The face of the target that this nanobody covers is a patch of neighbouring strands edged by loops. It mixes greasy and aromatic side chains with several positive charges and an occasional negative one. Every structure and every outcome below is computed by a structure prediction model; nothing has been measured in an assay.

The target, META domain-containing protein from unclassified Myroides: MKKLGLGIAVVCALITAGCKSQAVQSEQNQSQMTTPTKTFEIEGEWVLIDMKSHYMTDETLEDLFPVKIPFMVVDAKEMMIYGNNGCNVYRGPIKQLDEQRFILDKGVASTLKYCSGVKQTVYMQVLGEVKEYKVENDTLLLHSKDEKVYLKFKKSK

The starting nanobody, the first parent sequence: QVQLQESGGGLVQAGGSLRLSCAASGSISTDAIWDWDRQAPGKQRELVATIINPGNTIYADSVKGRFTISRDNAKNTVYLQMNSLKPEDTAVYYCNALQAVAENKVRLYWGQGTQVTVSS

Folding the sequences together gives this model.
């Protein structure tokens, strides 16, 4: 299982403020003042199962990521992604997210550990090129607009 | 379980300075990524500054040259020095930390936020 702990937190914390004050105020104001939370099928934790880049031929994921397989968490509430790129943790803001589009903003950052043989930069390059997504049967496909590059993930439990 | 707590917010005149602190209740990895984000009323939360150990920093264009993020690993604390403040810097400022906690797990910690209000 993933880390446990609090699977948090990130999703739930925002709402609590609306319920605190006096019952009369909270009930009336909260129902009218709170912004509806949108949920998208891309939200959640995703482990990479396939990738296509401009430069790959027949490499397996194990060839590209001998240390650990990349994964991505999408947090639509905070409009961000984070995860591990095969060696380093990374995060970045989402610029646009709807039922079909997934576009990252500038400012994706990662730590800078060296991991021999890991192709983390290839993962990050494809991630920066994807523009659209589709979710089917716990499988997430992120792809460029021309579909020449993609990342495919399986939902993590 | 690590909790983050921001402090140092308040009311300040335009052109002034504030220093925000974000203290962790326990150890955070030296490899963690720390961010300061902010959210003004009615707007989306936005990234302000990032510090990556060993010391790389990234800033939003709107604050570059005015804000400085720094880290004190011995105190498990991150700081945001905010100079030349403008009314548009008014927001709740949140810190967060992202670290690996197992081979295939990461953990994201958020603070509760501190209000910064810049009067004209």
């Amino acid at each position: 299982m993933k880390k446990l702990g609090l699977g948090i937190a990130v999703v739930c914390a925002l709402i609590t403020a609306g319920c605190k004050s006096q019952a009369v105020q909270s009930e009336q104001n909260q129902s009218q003042m709170t912004t509806p939370t949108k949920t998208f099928e891309i939200e959640g934790e995703w482990v990479l199962i396939d990738m296509k880049s401009h430069y790959m031929t027949d490499e397996t994921l194990e060839d590209l990521f001998p240390v650990k397989i990349p994964f991505m968490v999408v947090d639509a509430k905070e409009m961000m992604i984070y995860g591990n790129n095969g060696c380093n943790v990374y995060r970045g803001p989402i610029k646009q997210l709807d039922e079909q589009r997934f576009i990252l903003d500038k400012g994706v950052a990662s730590t800078l550990k060296y991991c021999s043989g890991v192709k983390q930069t290839v993962y990050m390059q494809v991630l920066g090129e994807v523009k659209e997504y589709k979710v089917e049967n716990d499988t997430l496909l992120l792809h460029s607009k021309d579909e020449k590059v993609y990342l495919k993930f399986k939902k993590s439990k | 379980q690590v909790q983050l707590q921001e402090s140092g917010g308040g009311l300040v005149q335009a052109g002034g300075s504030l220093r925000l602190s974000c203290a962790a209740s326990g150890s955070i990895s030296t490899d963690a990524i720390w961010d300061w984000d902010r959210q003004a009323p009615g707007k989306q939360r936005e990234l302000v500054a990032t510090i990556i150990n060993p010391g790389n920093t990234i800033y939003a264009d709107s604050v570059k040259g005015r804000f400085t993020i720094s880290r004190d690993n011995a105190k498990n604390t991150v700081y945001l020095q905010m100079n030349s403040l403008k009314p548009e810097d008014t927001a709740v400022y949140y810190c967060n930390a992202l670290q690996a906690v197992a081979e295939n797990k990461v953990r994201l910690y958020w603070g509760q936020g501190t209000q910064v209000t810049v009067s004209s």

On the target, the strands supply Phe71, Met80, Tyr82, Val89 and Arg91, while the loops supply Lys68, Ser110 and Thr111, with Lys106 and Lys113 close by. Glu78 is the negative charge at the edge.

The binder meets this surface mainly through its third loop, CDR3. There Leu98 lies against target Tyr82, Val89 and Arg91, Val106 covers Phe71, Tyr82 and Val89, and Leu108 covers Met80 and Tyr82. Asn96 hydrogen-bonds to Arg91, and the backbone of Glu103 hydrogen-bonds to Lys68. In CDR1, Ile33 sits over Val89, Arg91, Ser110 and Thr111, while Asp35 forms a salt bridge with Arg91. Ile52 in CDR2 touches Thr111. From the framework, Arg45 pairs with Glu78, and Trp110 rests on Glu78 and Met80.

Each step makes one mutation in the parent sequence, which is replaced only when a variant is predicted to bind better.

## Step 1: E103W

Introducing E103W into the binder is predicted to decrease its affinity for the target, so the parent sequence stays. Glu103 is in CDR3, where its backbone hydrogen-bonds to target Lys68. With Trp103 the model settles on no reliable placement, so the fate of that bond is unknown. The mutation trades a negative charge near a lysine for a large aromatic ring, but the contacts do not show why this costs binding.

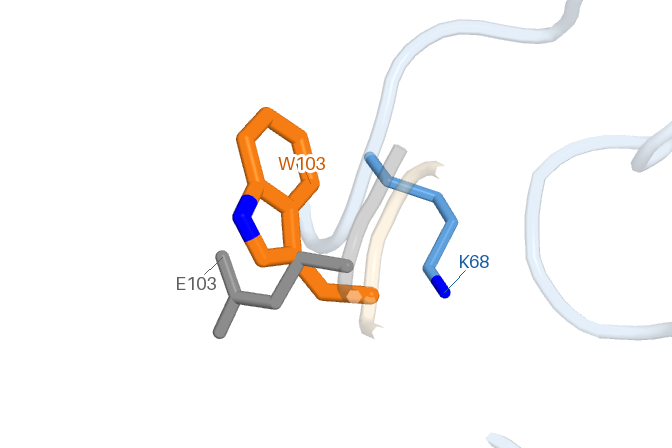
Close-up of E103W beside target Lys68, with the old side chain in gray, the new one in orange and the target in blue. Dashes in these pictures mark polar contacts in a single prediction; the text counts only contacts that most of the models share.

## Step 2: T50W

The grip of the T50W variant on the target is predicted to loosen, and the mutation is not kept. Thr50, in CDR2, only grazes target Ala109. Trp50 is far larger, and the model cannot place the variant with confidence. A likely reason is bulk: a small side chain at the edge of the contact gives way to one that may not fit there.

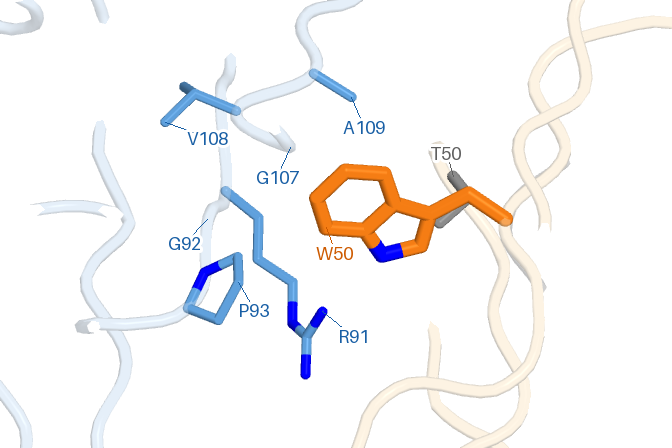
Close-up of T50W near target residues Arg91, Gly92, Pro93, Gly107, Val108 and Ala109.

## Step 3: E103P

As for E103P, the binder ends up binding worse, according to the model, and the parent sequence is unchanged. The contact at stake is again the hydrogen bond from the binder's backbone at position 103 to target Lys68. Proline stiffens the backbone and removes the negative charge, either of which could disturb this spot. The variant has no trustworthy pose, so the cause stays open.

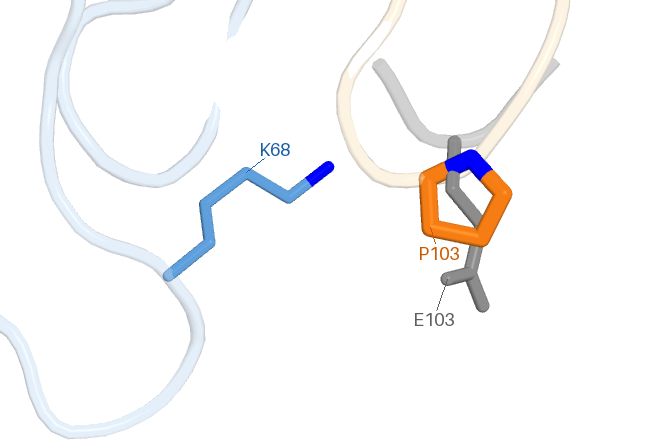
Close-up of E103P beside target Lys68.

## Step 4: N104L

The N104L variant shows reduced predicted binding to the target and is set aside. Asn104 sits next along CDR3 and makes only light contact with target Lys68 and Phe71. Leucine is of similar size but greasy, and it cannot hydrogen-bond through its side chain. That loss of polarity may matter beside a lysine, though the model offers no dependable placement to confirm it.

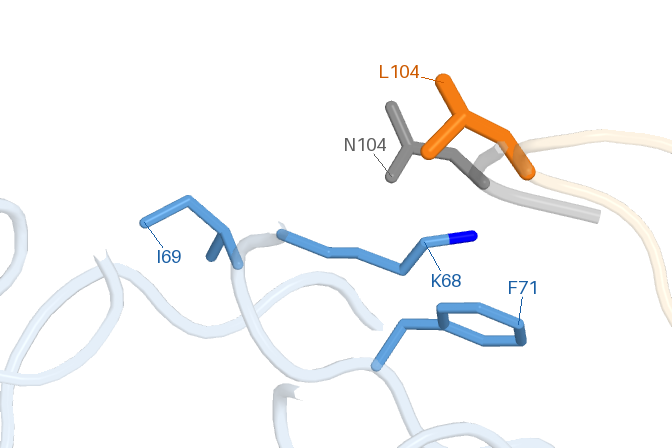
Close-up of N104L near target residues Lys68, Ile69 and Phe71.

## Step 5: L98S

With L98S, modelled binding deteriorates versus the parent sequence, which is retained. Leu98 is one of the main greasy contacts of CDR3, lying against target Tyr82, Val89 and Arg91. Serine is smaller and polar, so it probably covers these residues poorly. No confident arrangement emerges for the variant, so the lost contact is inferred rather than seen.

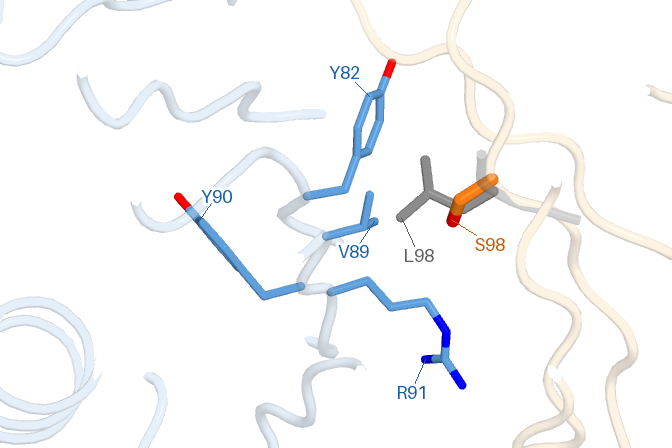
Close-up of L98S near target residues Tyr82, Val89, Tyr90 and Arg91.

## Step 6: K105F

If the binder undergoes K105F, its complex with the target is expected to form about as readily as before, and the parent sequence stays. Lys105, in CDR3, just brushes target Phe71. In the variant the binder shifts on the surface, and Phe105 has no lasting contact with the target. An aromatic ring could in principle stack on Phe71, but here it finds no such partner. With so little contact before or after, a small effect is unsurprising.

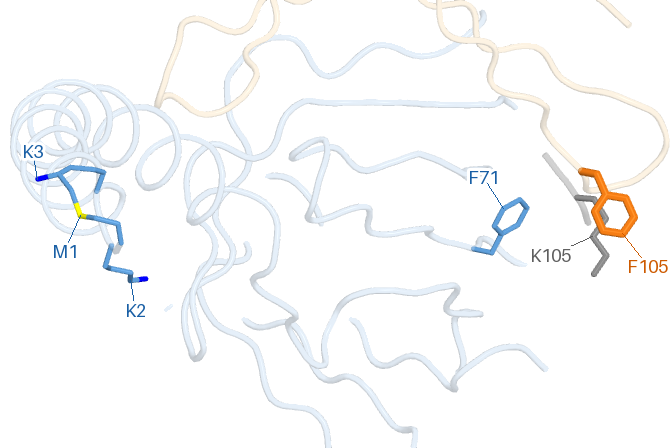
Close-up of K105F near target residues Met1, Lys2, Lys3 and Phe71.

## Step 7: L98F

Introducing L98F into the binder is predicted to decrease its affinity for the target, and Leu98 remains. This time the replacement is greasy too, so loss of polarity match cannot be the explanation. Phenylalanine is larger and flat, and it may not fit the space that leucine fills against target Tyr82, Val89 and Arg91. The model gives no firm pose for the variant, so this remains a guess about size and shape.

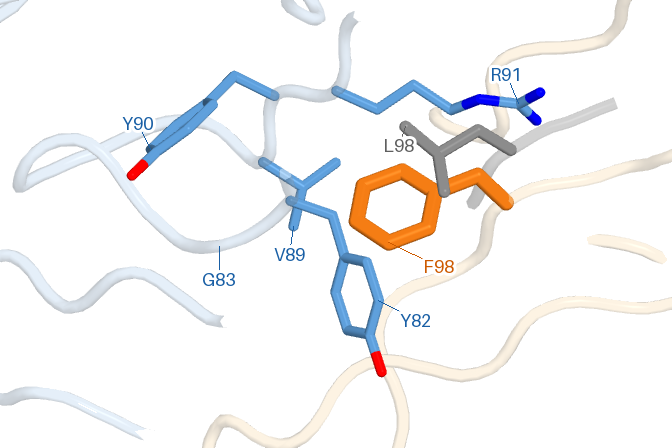
Close-up of L98F near target residues Tyr82, Gly83, Val89, Tyr90 and Arg91.

## Step 8: A100E

The grip of the A100E variant on the target is predicted to tighten by a large margin, and the mutation is carried forward into a new parent sequence. Ala100, in CDR3, merely grazes target Val89. Glu100 instead forms salt bridges with target Lys68 and Lys113, and the binder resettles on the surface. The likely reason is charge: a negative side chain now answers two positive ones that alanine could not engage.

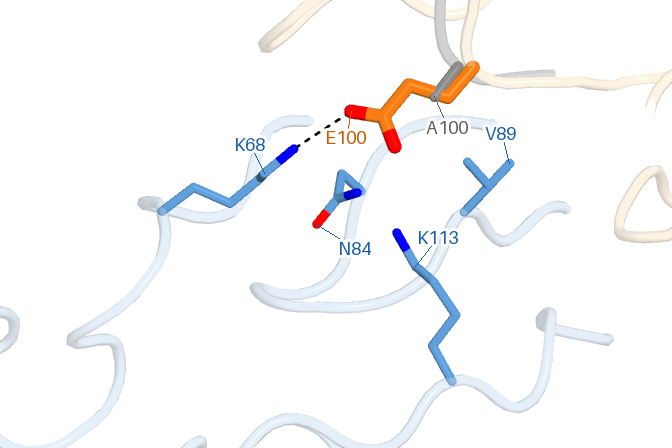
Close-up of A100E near target residues Lys68, Asn84, Val89 and Lys113.

## Step 9: T50W

As for T50W, now tried alongside Glu100, the binder ends up binding much worse by prediction, and Thr50 stays. In the parent sequence Thr50 lightly touches target Arg91 and Ala109. Trp50 does gain a firm contact with Ala109, but the surroundings change. The binder's Leu47 loses target Pro93 and Gly107, and Ile33 gives up Arg91 for Ala109, while Leu98 adds Tyr90. The bulky ring probably wins its own contact by pushing neighbours out of theirs.

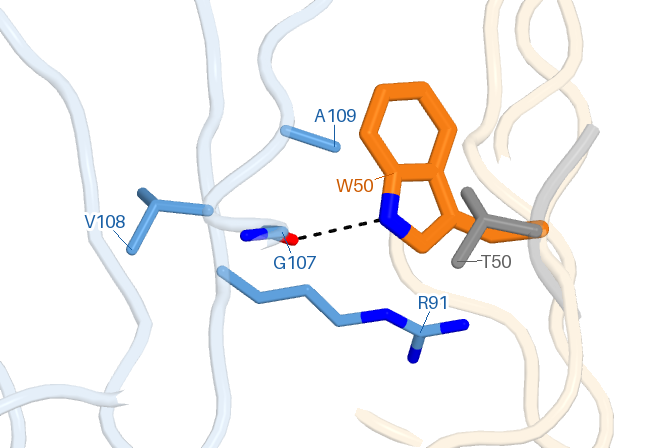
Close-up of T50W near target residues Arg91, Gly107, Val108 and Ala109.

## Step 10: N104V

The N104V variant shows reduced predicted binding to the target and is not kept. Asn104 and Val104 both make the same slight contact with target Lys68 and Phe71. The variant even gains a hydrogen bond from the backbone of the binder's Glu103 to Lys68. The contacts therefore do not explain the loss. As with leucine at this position, a polar side chain has been exchanged for a greasy one.

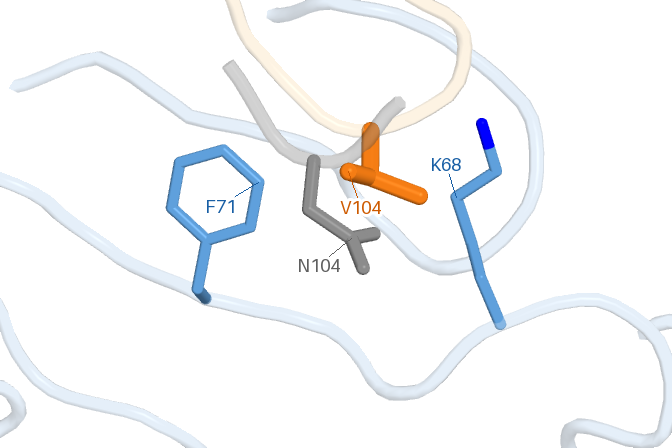
Close-up of N104V near target residues Lys68 and Phe71.

## Step 11: E100P

With E100P, modelled binding deteriorates sharply versus the parent sequence, which keeps Glu100. Proline has no charge, so it cannot form the salt bridges that Glu100 makes with target Lys68 and Lys113. That is the most likely reason for the loss, although proline also restricts the loop's backbone, and the model finds no reliable pose for the variant.

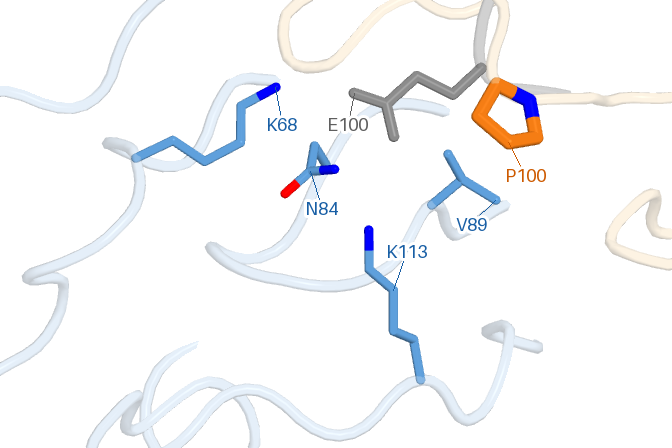
Close-up of E100P near target residues Lys68, Asn84, Val89 and Lys113.

## Step 12: E103W

If the binder undergoes E103W in the presence of Glu100, its complex with the target is expected to form more readily, and the mutation joins the parent sequence. In this parent, Glu103 has no lasting contact with the target. Trp103 lies against target Lys68, and the binder's pose shifts. The broad ring probably covers the greasy part of the lysine side chain. The same mutation was predicted to hurt when position 100 was alanine, so its value appears to depend on its surroundings.

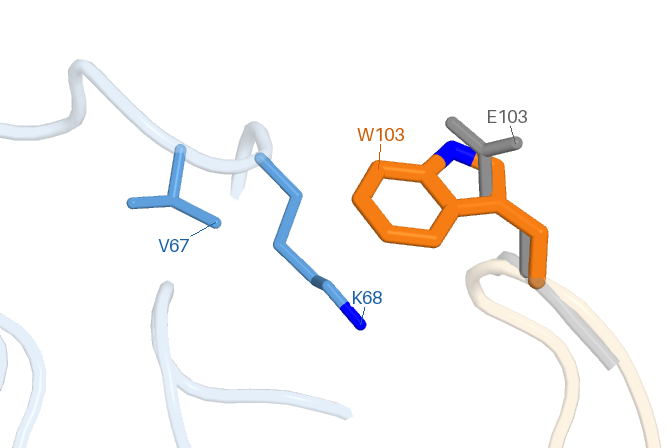
Close-up of E103W near target residues Val67 and Lys68.

## Step 13: N104Y

Introducing N104Y into the binder is predicted to leave its affinity for the target about unchanged, so Asn104 stays. In the current parent, Asn104 rests on target Lys68 and Phe71, and its side chain hydrogen-bonds to the backbone of Ile69. Tyr104 keeps all of this and also touches the Ile69 side of the surface. The pose shifts, with the binder's Ile52 reaching target Thr111 and Asn56 reaching Leu112. Tyrosine is larger but can still hydrogen-bond, which may be why it is tolerated; the added contacts bring no predicted gain.

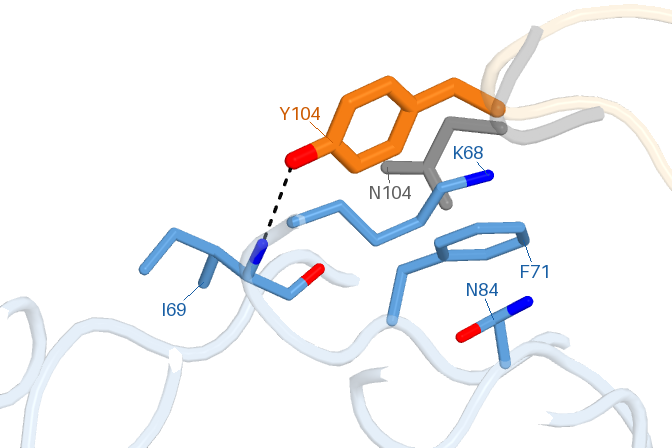
Close-up of N104Y near target residues Lys68, Ile69, Phe71 and Asn84.

## Step 14: N96L

The grip of the N96L variant on the target is predicted neither to tighten nor to loosen noticeably, and the parent sequence is kept. Asn96, in CDR3, only skims target Arg91 in this parent. Leu96 skims Met80 instead, after a shift in pose. One slight contact replaces another, which fits the small effect.

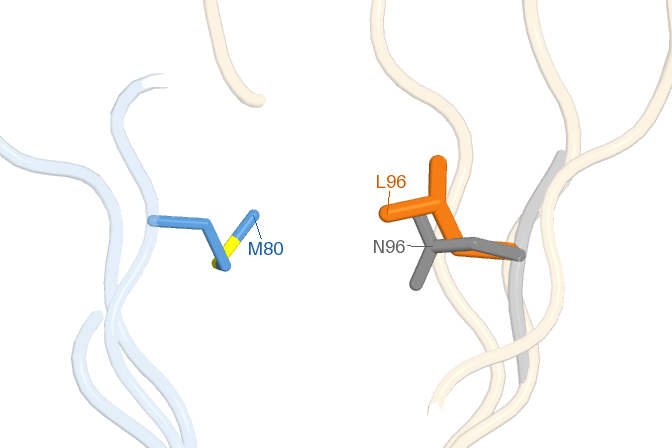
Close-up of N96L near target Met80, with the old binder laid onto the new pose.

## Step 15: D35G

As for D35G, the binder ends up binding better in the model's estimate, and the mutation is carried forward. Asp35, in CDR1, lies against target Arg91 and forms a salt bridge with it. Gly35 has no side chain to do either and just grazes the arginine. Yet the pose shifts, and other binder residues gain ground: Arg45 on target Glu78, Ile58 on Gly107 and Trp103 on Val67. These gains may outweigh the lost salt bridge, but the contacts alone cannot prove it.

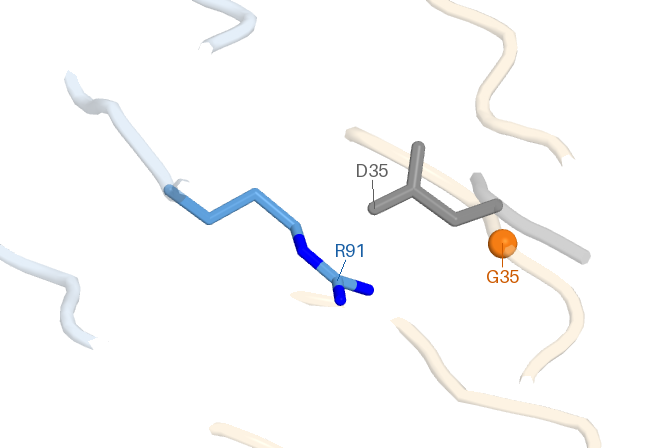
Close-up of D35G beside target Arg91.

## Step 16: W103I

The W103I variant shows reduced predicted binding to the target, and Trp103 remains. Trp103 covers target Val67 and Lys68, whereas Ile103 holds no steady contact. Its neighbour Asn104 also loses Lys68, Phe71 and the hydrogen bond to the backbone of Ile69. Isoleucine is greasy but much smaller than tryptophan, and probably cannot reach across the same surface.

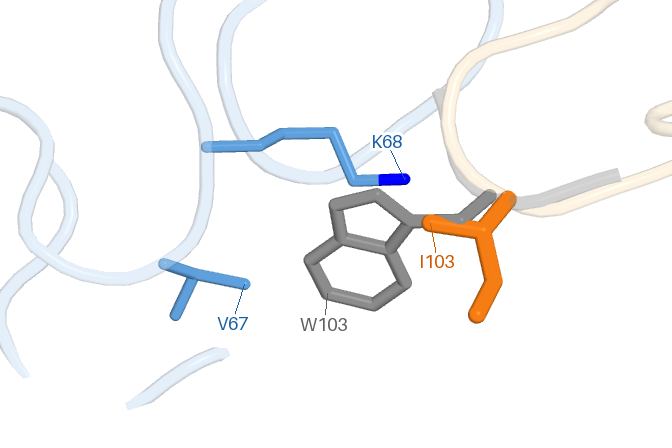
Close-up of W103I near target residues Val67 and Lys68.

## Step 17: L98M

With L98M, modelled binding becomes far worse than that of the parent sequence, which is retained. Leu98 and Met98 touch the same target residues: Tyr82, Val89, Tyr90 and Arg91. The only recorded loss is elsewhere, where the binder's Ile33 leaves target Ala109. That seems too little to account for so large a drop. Methionine is greasy but unbranched, so shape may matter here, though the contacts do not settle it.

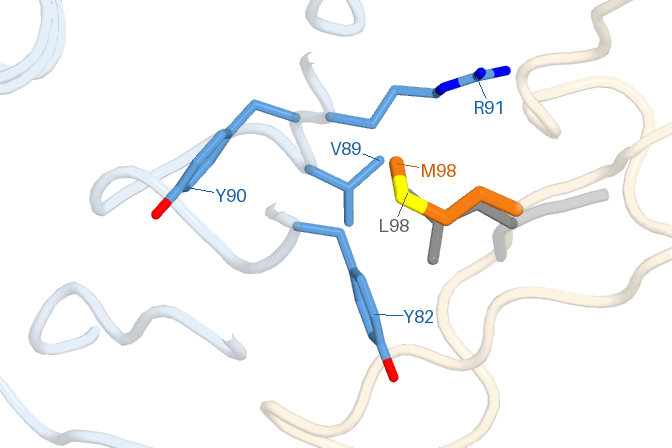
Close-up of L98M near target residues Tyr82, Val89, Tyr90 and Arg91.

## Step 18: I58L

If the binder undergoes I58L, its complex with the target is expected to form about as readily as before, and Ile58 stays. Ile58, in CDR2, rests on target Gly107 and Ala109. Leu58 keeps Gly107 but loses Ala109, and the binder's Ile33 loses Arg91. The two side chains are equally greasy and alike in size, which may explain why the change is tolerated.

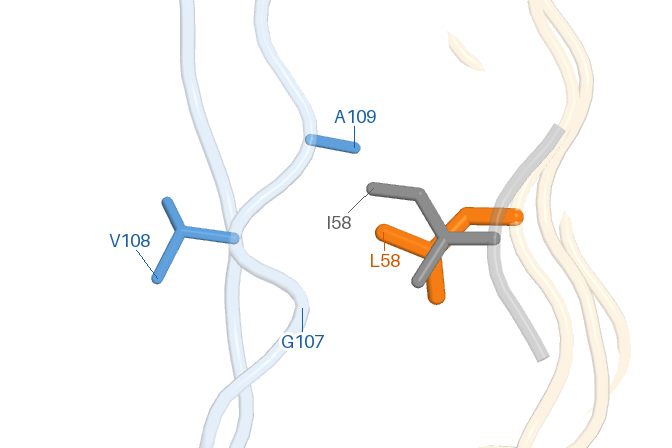
Close-up of I58L near target residues Gly107, Val108 and Ala109.

## The best design

The best design carries A100E, E103W and D35G, and is predicted to bind far better than the starting nanobody: QVQLQESGGGLVQAGGSLRLSCAASGSISTDAIWGWDRQAPGKQRELVATIINPGNTIYADSVKGRFTISRDNAKNTVYLQMNSLKPEDTAVYYCNALQEVAWNKVRLYWGQGTQVTVSS

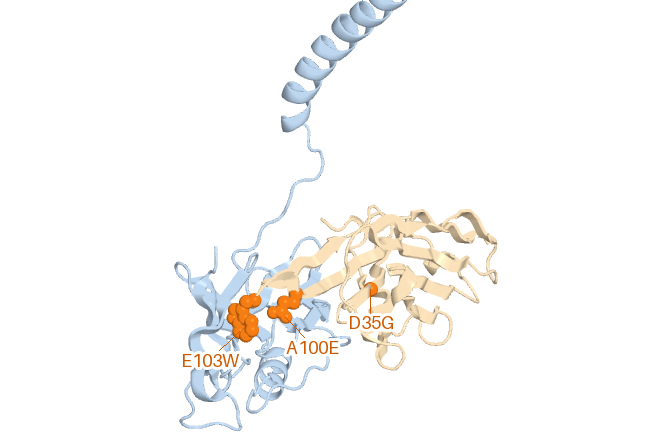
The whole final complex, with the target in pale blue, the binder in pale orange and the side chains that differ from the start as orange spheres.

## What this target wants from a binder

The predictions favor a negative charge at binder position 100, facing target Lys68 and Lys113. Glutamate there brings the largest predicted gain, and replacing it with proline is costly.

Position 98 favors leucine against target Tyr82, Val89, Tyr90 and Arg91. Serine, phenylalanine and methionine are all predicted to be worse, so greasiness alone is not enough. Nearby, Val106, Leu108 and Trp110 cover the greasy strand surface in the final model, but no replacement tests them.

Position 103 favors a broad aromatic side chain over target Val67 and Lys68, provided Glu100 is present; isoleucine falls short. Position 104 favors a side chain that can hydrogen-bond. Asparagine and tyrosine fare about equally, while leucine and valine do worse, though leucine was tried only in the starting design.

Position 50 is best kept small, since tryptophan is predicted to hurt in both settings. Position 35 does better with glycine than with aspartate, even at the price of a salt bridge. In the final model, target Arg91 still pairs with the binder's Asp37 and hydrogen-bonds to Asn96. Positions 58, 96 and 105 tolerate the single changes tried.

The predictions therefore favor matching the target's lysines with negative charge, keeping a well-shaped greasy core, and avoiding bulk at position 50. They also favor retesting a mutation once its neighbours have changed.